# Designing a minibinder against N-(5'-phosphoribosyl)anthranilate isomerase

The target is N-(5'-phosphoribosyl)anthranilate isomerase from Desulfurella amilsii.

Target sequence: MKFCGMTNLEDVFYSLDLGVDFIGFVFYKKSPRFIKPQEVKNILKQLPKDTKSVGVFIEENENEIISIMDYCGLKYAQVYNDLNIQSTIRAYRIKDTLPDKVYDGLILLDSLTAQVGGSAQKFDWSILEDFCAIDRAFIAGGVSLDNIEAIAKHKPYGVDLVSSLESFPGKKDPVKMKNFIDKLRSTK

Starting binder: SRELREFFRMKLRVVIYVAEALRRAVEEGASPEQLEFLAEALERAHRAMVAALREVEREERRRR

Predicted complex (target, then binder):
Amino acid sequence: MKFCGMTNLEDVFYSLDLGVDFIGFVFYKKSPRFIKPQEVKNILKQLPKDTKSVGVFIEENENEIISIMDYCGLKYAQVYNDLNIQSTIRAYRIKDTLPDKVYDGLILLDSLTAQVGGSAQKFDWSILEDFCAIDRAFIAGGVSLDNIEAIAKHKPYGVDLVSSLESFPGKKDPVKMKNFIDKLRSTK
Amino acid sequence: SRELREFFRMKLRVVIYVAEALRRAVEEGASPEQLEFLAEALERAHRAMVAALREVEREERRRR
């Protein structure tokens, strides 16, 4: 499970206390969940060295990504383009079809939104039937308590949660985070 | 409720984690900037813990 859009140390500690596997930070300045690289560096100093930390990059070029990753000490770069970066989570924007050729490592299938600023509307998960890379894919976009059982049946590598965990953009709600963890653990 | 008390205990654990991080930073000779970062995180965590405790107290008063 990946909790993404983290903006402060206390929400990160709470997430790790709940047993989340991956923690995401957004470096796209237009996002309400944007966090400065210096803040992320300060947060990561307080965490176990084996914490699976993810930097999320939208429009940044390869050199910018490498610089931020090295400065912060991040483990993974989530990128939406084919870039030559070590330790990548390759994200694909999904509308109604899956990519024909997929990255060989960890991937993320993100719901494509027609509107800028993004509604958290899920894509049709029935297209995941027989998807050969499902066991190394995060599913993102529109995951909620009402539908998490439906996605869990496809047995993805994980789910990526952002807005459904929040009281408002950039601030996690601990009750929502616990409810998702408890629901996912009870789902078979 | 058991859920409200568990929520309070989780907030308390976060206060403890941040306080321990601050203690370690002091022992390691961290910069004033790093100490302020941790102190501000501790203040936010403490405020959230107190708010959670007040929810427990409000619920228990209603049940009397």

All structures and binding outcomes described here are computed rather than measured.

## Contacts along the two helices

What happens when two binder phenylalanines become leucines, F7→L in the first helix and F37→L in the second? Predicted binding is reduced. In the starting design, F7 rests on the target's P174 and V175, and F37 on its L9, N42 and I43. The variant has no reliable modelled placement. Leucine may fill one of these sites less well, but either substitution could be responsible.

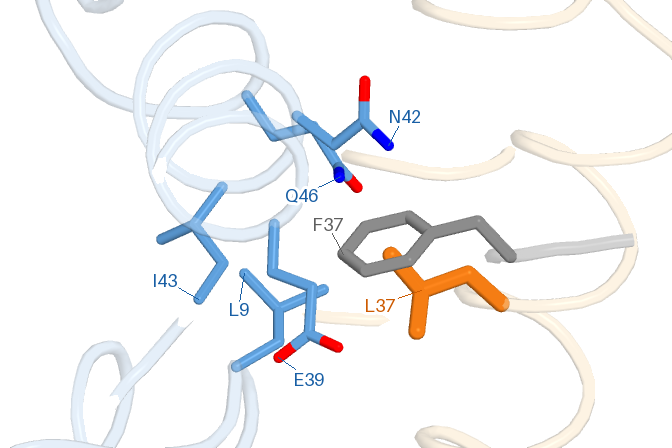
The binder's F37→L near target L9, E39, N42, I43 and Q46, with the old side chain gray, the new one orange and target residues blue. The close-ups each come from a single predicted structure, whose polar contacts are dashed; the description keeps to bonds found in a majority of the models.

How does the starting design respond to R24→M, L38→H and R44→K together? Computed binding goes down. The binder's R24 has no steady partner, but its L38 lies against target Q46, and its R44 forms a salt bridge with target E10. Histidine is more polar than leucine and lysine has a shorter reach than arginine, though without a trustworthy pose neither explanation can be checked.

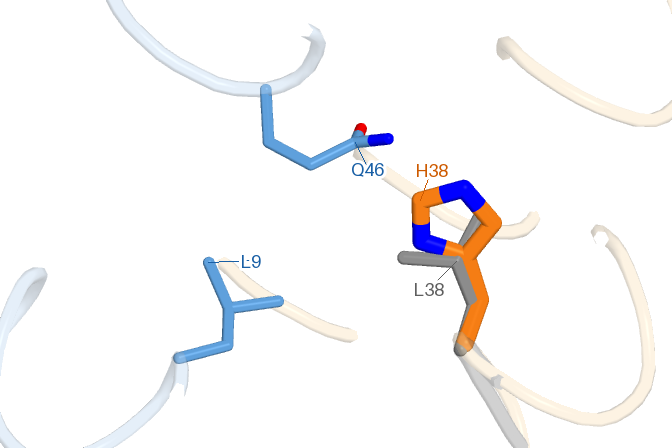
The binder's L38→H beside target L9 and Q46, with the variant laid onto the earlier design's pose.

What about Q34→R alone, in the binder's second helix? It is predicted to be deleterious. The original glutamine just grazes the target's K45. Where the arginine would settle is uncertain, but a positive charge so near a lysine plausibly causes repulsion.

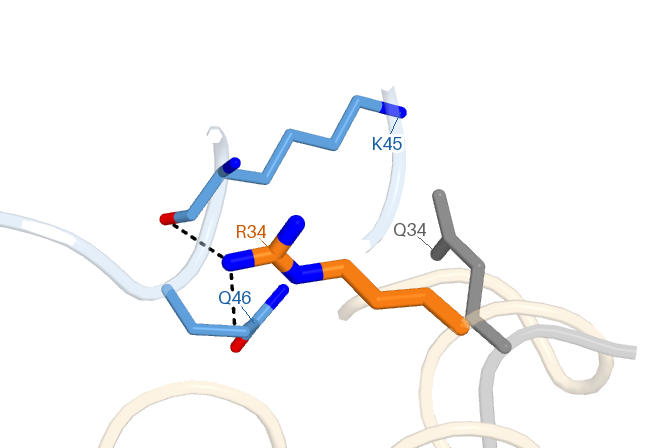
The binder's Q34→R with target K45 and Q46.

Suppose the same position takes Q34→N, along with R44→L? Predicted affinity is lower than for the starting design, and the binding arrangement is unresolved. Asparagine shortens a side chain that hardly reaches the target, while leucine cannot keep the salt bridge to target E10. The lost charge pair seems the likelier cause, although this variant does not separate the two.

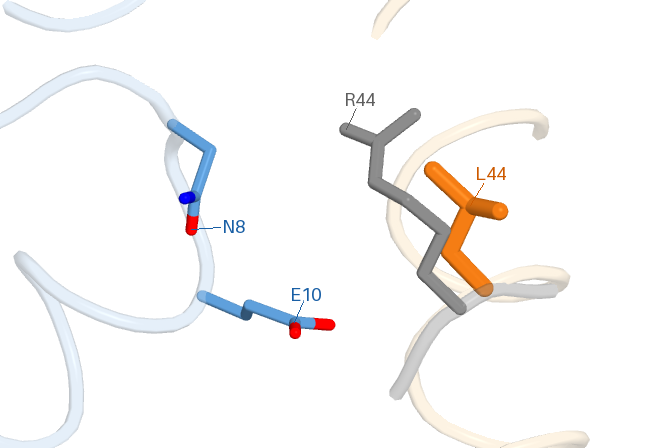
The binder's R44→L with target N8 and E10.

How does the first helix take A21→P and R24→I? The pair is predicted to be damaging. The binder's A21 only brushes target Q46 and its R24 holds no lasting contact, so there is little direct interaction to lose. The variant cannot be placed with confidence. Proline lacks the backbone hydrogen-bond donor that a helix uses, so it may distort the binder itself.

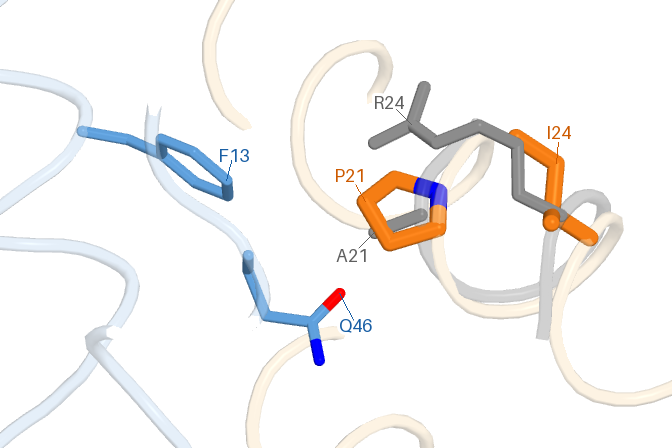
The binder's A21→P and R24→I near target F13 and Q46.

What does L38→Q do by itself? It lowers computed binding. The binder's leucine offers a nonpolar surface to target Q46, and glutamine replaces it with an amide that is costly to shield from water. No dependable pose shows the new contacts, but the result suggests that this site prefers a hydrophobic side chain.

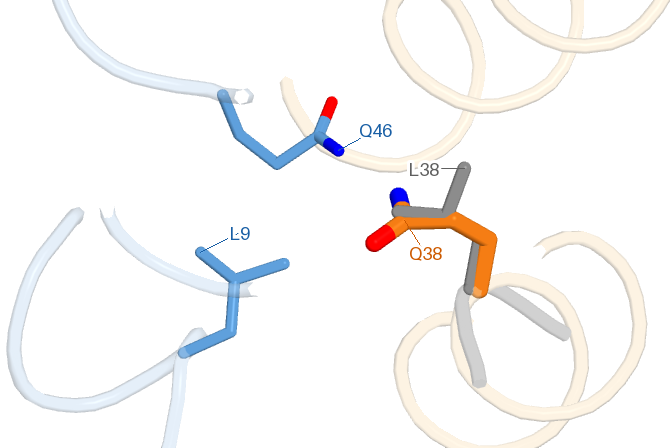
The binder's L38→Q near target L9 and Q46, with the variant superimposed on the earlier design's pose.

And V14→M, midway along the first helix? Predicted binding is reduced, so the starting sequence is still the best design so far. The binder's valine nestles against the target's E10 and Y14. Methionine is also hydrophobic but longer, and it may not fit the space, although its contacts cannot be modelled reliably.

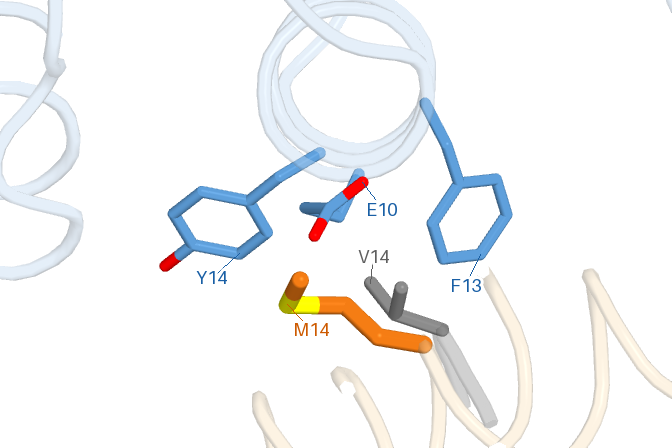
The binder's V14→M among target E10, F13 and Y14.

## Around the target's D17 and K45

What follows from Y17→R in the first helix together with P32→E in the second? Predicted binding is greatly improved, and both are carried forward. Tyrosine lies against the target's F13 and D17 and hydrogen-bonds to D17. Arginine keeps that packing and makes a salt bridge with the aspartate.

Binder position 32 has no steady contact before or after, but its neighbour E33 gains a hydrogen bond to target N42. Replacing proline may let the start of the second helix sit differently. Because the substitutions arrive together, neither can take the credit.

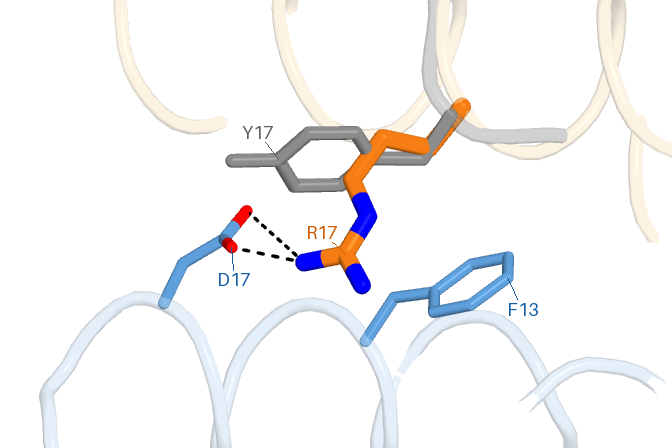
The binder's Y17→R with target F13 and D17.

On this new background, what does Q34→E do? Predicted affinity is higher, making this the best design so far. The glutamine only skims the target's N42 and K45, whereas glutamate forms a salt bridge with K45. The binder's F37 also gains contact with target E39. Charge complementarity is a reasonable explanation, and it fits the earlier loss with arginine here.

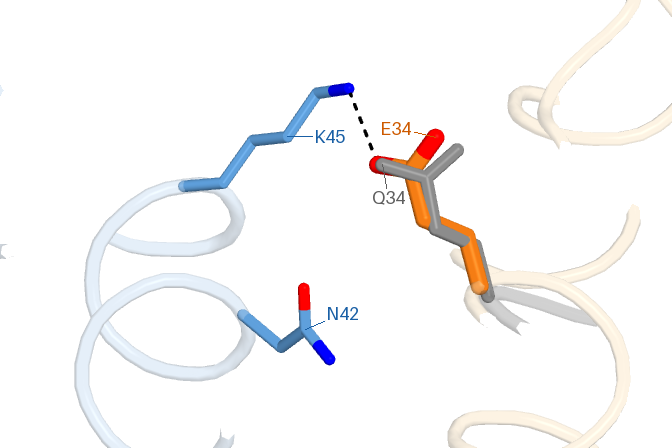
The binder's Q34→E with target N42 and K45.

## The patch around the target's K178

How do M10→V and E33→Q fare together? Computed binding goes down sharply, and neither is kept. The binder's methionine reaches the target's Y14, L18 and K178, while the shorter valine reaches only Y14. On the other helix, E33 touches target Q38 and hydrogen-bonds to target N42, but glutamine retains only a faint contact with Q38.

The binder's E6 also loses its packing and salt bridge with target K178, and its F37 parts from target E39. Both helices appear to loosen their hold, and each substitution may contribute.

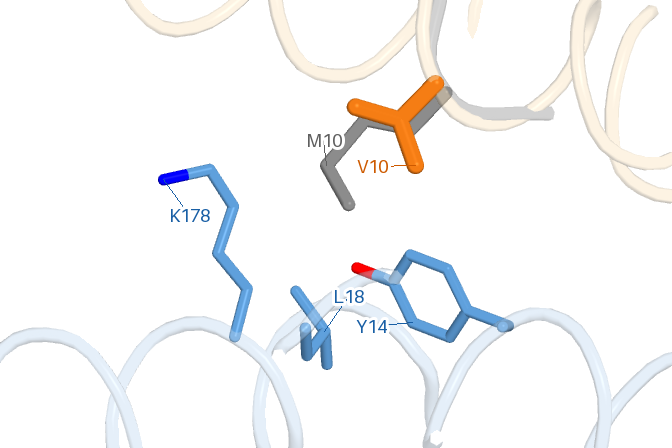
The binder's M10→V with target Y14, L18 and K178.

What if the binder takes F7→I alone? This substitution is predicted to be advantageous and is retained. Phenylalanine covers the target's P174 and V175, while isoleucine sits against V175 and K178, and the binder's M10 gives up its own contact with that lysine. A compact, branched side chain may suit the surface formed by valine and the lysine's hydrocarbon stem. An aromatic ring is apparently unnecessary here, so the earlier loss with two leucines could reflect either leucine's different shape or the change at binder position 37.

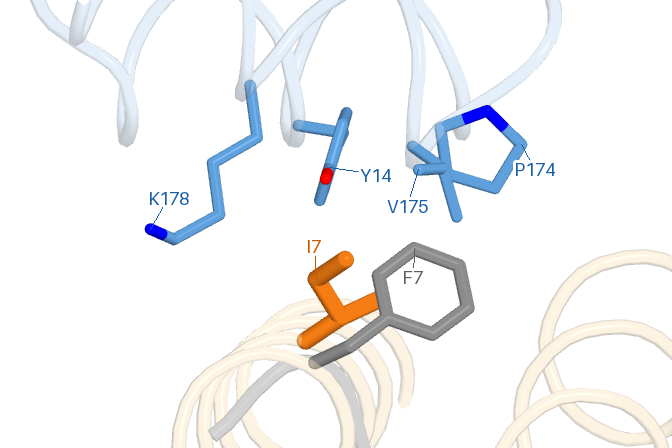
The binder's F7→I with target Y14, P174, V175 and K178.

## Around the target's L9 and Q46

What is the effect of L38→E in the second helix? Predicted affinity is lower than for the best design so far. Leucine leans on target Q46, whereas glutamate makes only glancing contact with Q46 and L9. Contacts shift elsewhere too: the binder's R24 gains a hydrogen bond to Q46, its M10 trades target Y14 and D17 for P174, and its E6 stops packing against target K178. As with histidine and glutamine, a polar side chain seems poorly suited to this site.

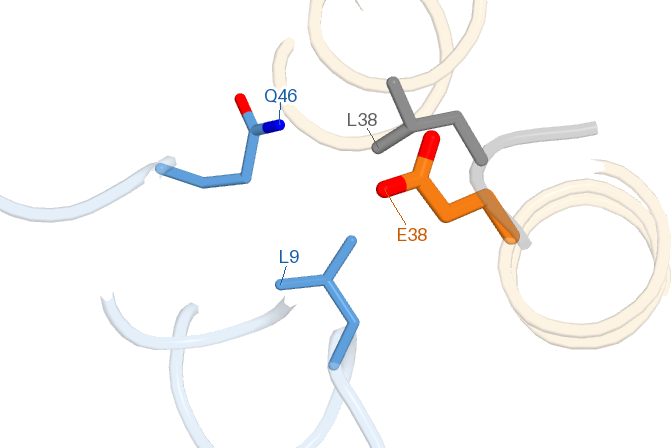
The binder's L38→E with target L9 and Q46.

How about L38→I, accompanied by I16→R and E59→D? Computed binding goes up, and all three are carried forward. Binder positions 16 and 59 have no steady target contact in either form, and isoleucine only lightly touches the target's L9 and Q46. The binder's M10 moves from target Y14 and D17 to P174, and its F37 loses contact with target L9. These contacts do not explain the gain, which cannot be assigned to any one substitution.

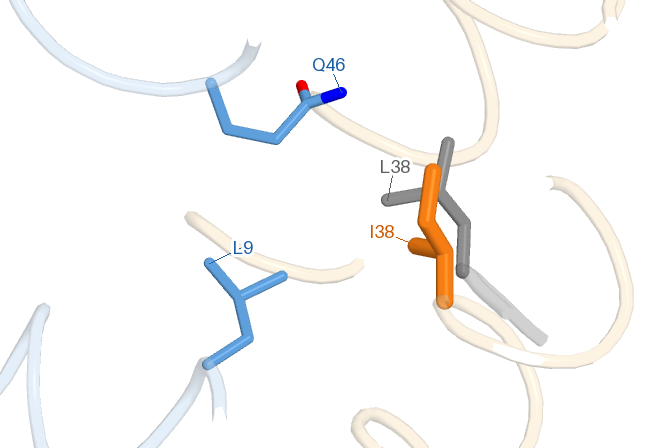
The binder's L38→I with target L9 and Q46.

## The polar side chains around the core

What comes of combining K11→E, A21→D and E33→S? The combination is predicted to be deleterious and is set aside. The binder's K11 spans target Y14 and P174, while glutamate keeps only Y14. Aspartate at 21 adds target F13 to alanine's contact with Q46, placing a negative charge beside a nonpolar ring. Serine at 33 loses glutamate's hydrogen bonds to target Q38 and N42. Any of these could cost more than the binder's M10 recovers by returning to target Y14, D17 and K178.

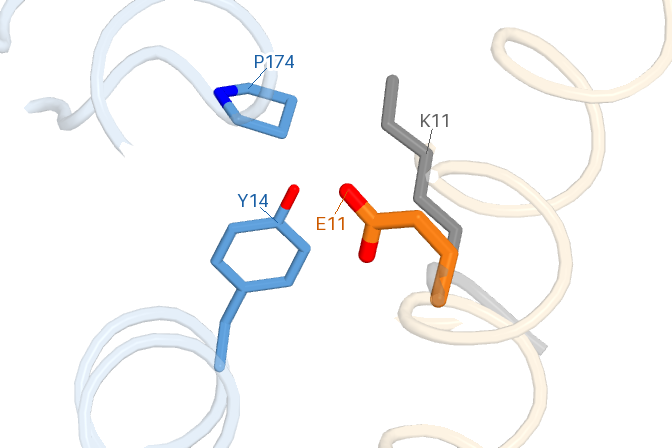
The binder's K11→E with target Y14 and P174.

What does R44→V do as a lone substitution? Predicted binding is greatly reduced, so arginine stays. Valine still touches target E10 but cannot form the salt bridge, and farther along the helix the binder's E33 loses its packing on target Q38 and its hydrogen bond to N42. Together with the earlier variants carrying lysine or leucine here, this suggests that arginine's reach and charged tip help anchor the second helix.

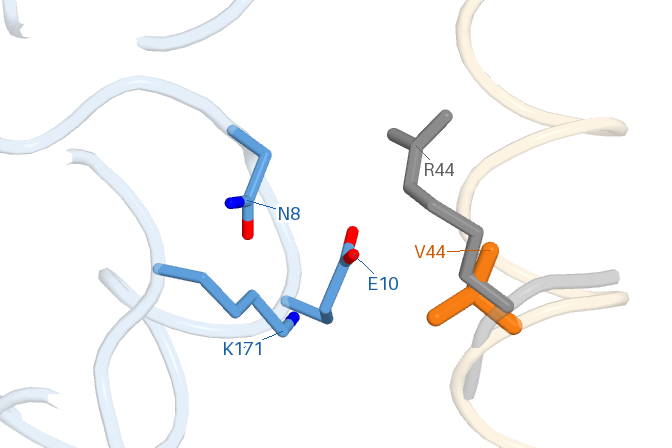
The binder's R44→V with target N8, E10 and K171.

And what does R17→M do in the first helix? Predicted binding is essentially unchanged, and the best design so far keeps its arginine. Methionine loses the salt bridge to target D17 but still lies along F13 and D17. Meanwhile, the binder's E34 and I38 gain contacts with target Q46, and its E33 stops packing on target Q38. A long, flexible side chain may matter more than charge here, or the new contacts may compensate. Either way, the large earlier gain cannot simply be credited to this salt bridge.

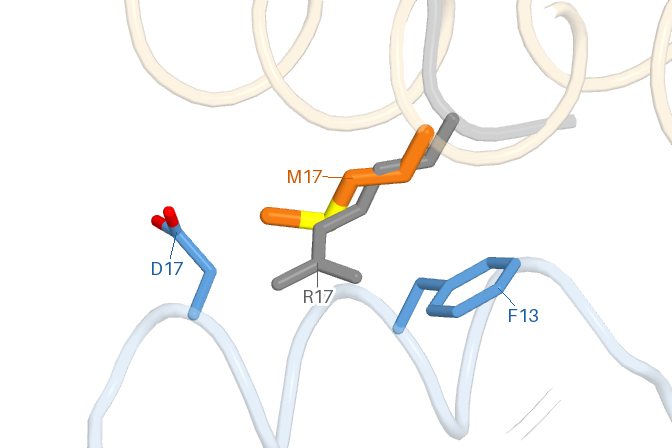
The binder's R17→M with target F13 and D17.

## The interface as a whole

The best design overall carries F7→I, I16→R, Y17→R, P32→E, Q34→E, L38→I and E59→D. Its predicted binding is greatly improved over the start, and its interface is modelled with confidence.

Final sequence: SRELREIFRMKLRVVRRVAEALRRAVEEGASEEELEFIAEALERAHRAMVAALREVERDERRRR

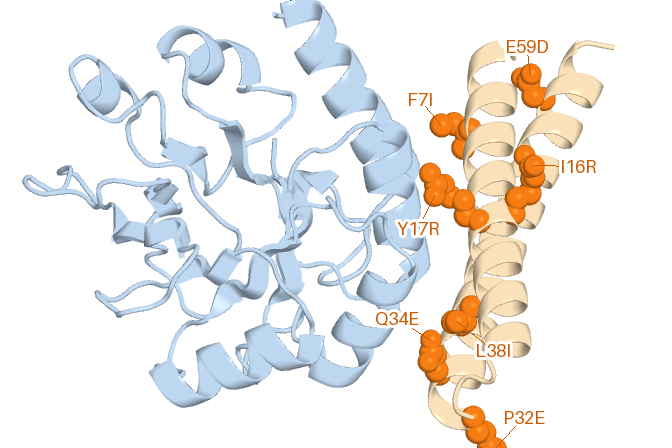
The whole final complex, with the target pale blue, the binder pale orange and the side chains that differ from the start as orange spheres.

So what does this target want from a binder? On the first helix, the predictions favor a fitted hydrophobic stripe: I7 against target V175 and K178, M10 reaching target L18 and P174, and the small V14 and V18 beside target F13. Around it, the binder's E6 pairs with target K178 and its K11 spans target Y14 and P174. Binder position 17 accepts either arginine or methionine across target F13 and D17.

On the second helix, they favor complementary charges, with R44 facing target E10 and E34 facing target K45, while E33 hydrogen-bonds to target Q38 and N42. Between these, the binder keeps nonpolar side chains: F37 against target E39, N42 and I43, isoleucine or leucine at 38, and A41 against target L9.

The predictions argue against removing the binder's R44, putting arginine at 34, making 38 polar or lengthening 14 to methionine. Shortening M10, replacing K11, E33 or F37, and placing proline or aspartate at 21 also look unfavorable, though that evidence comes only from combined substitutions.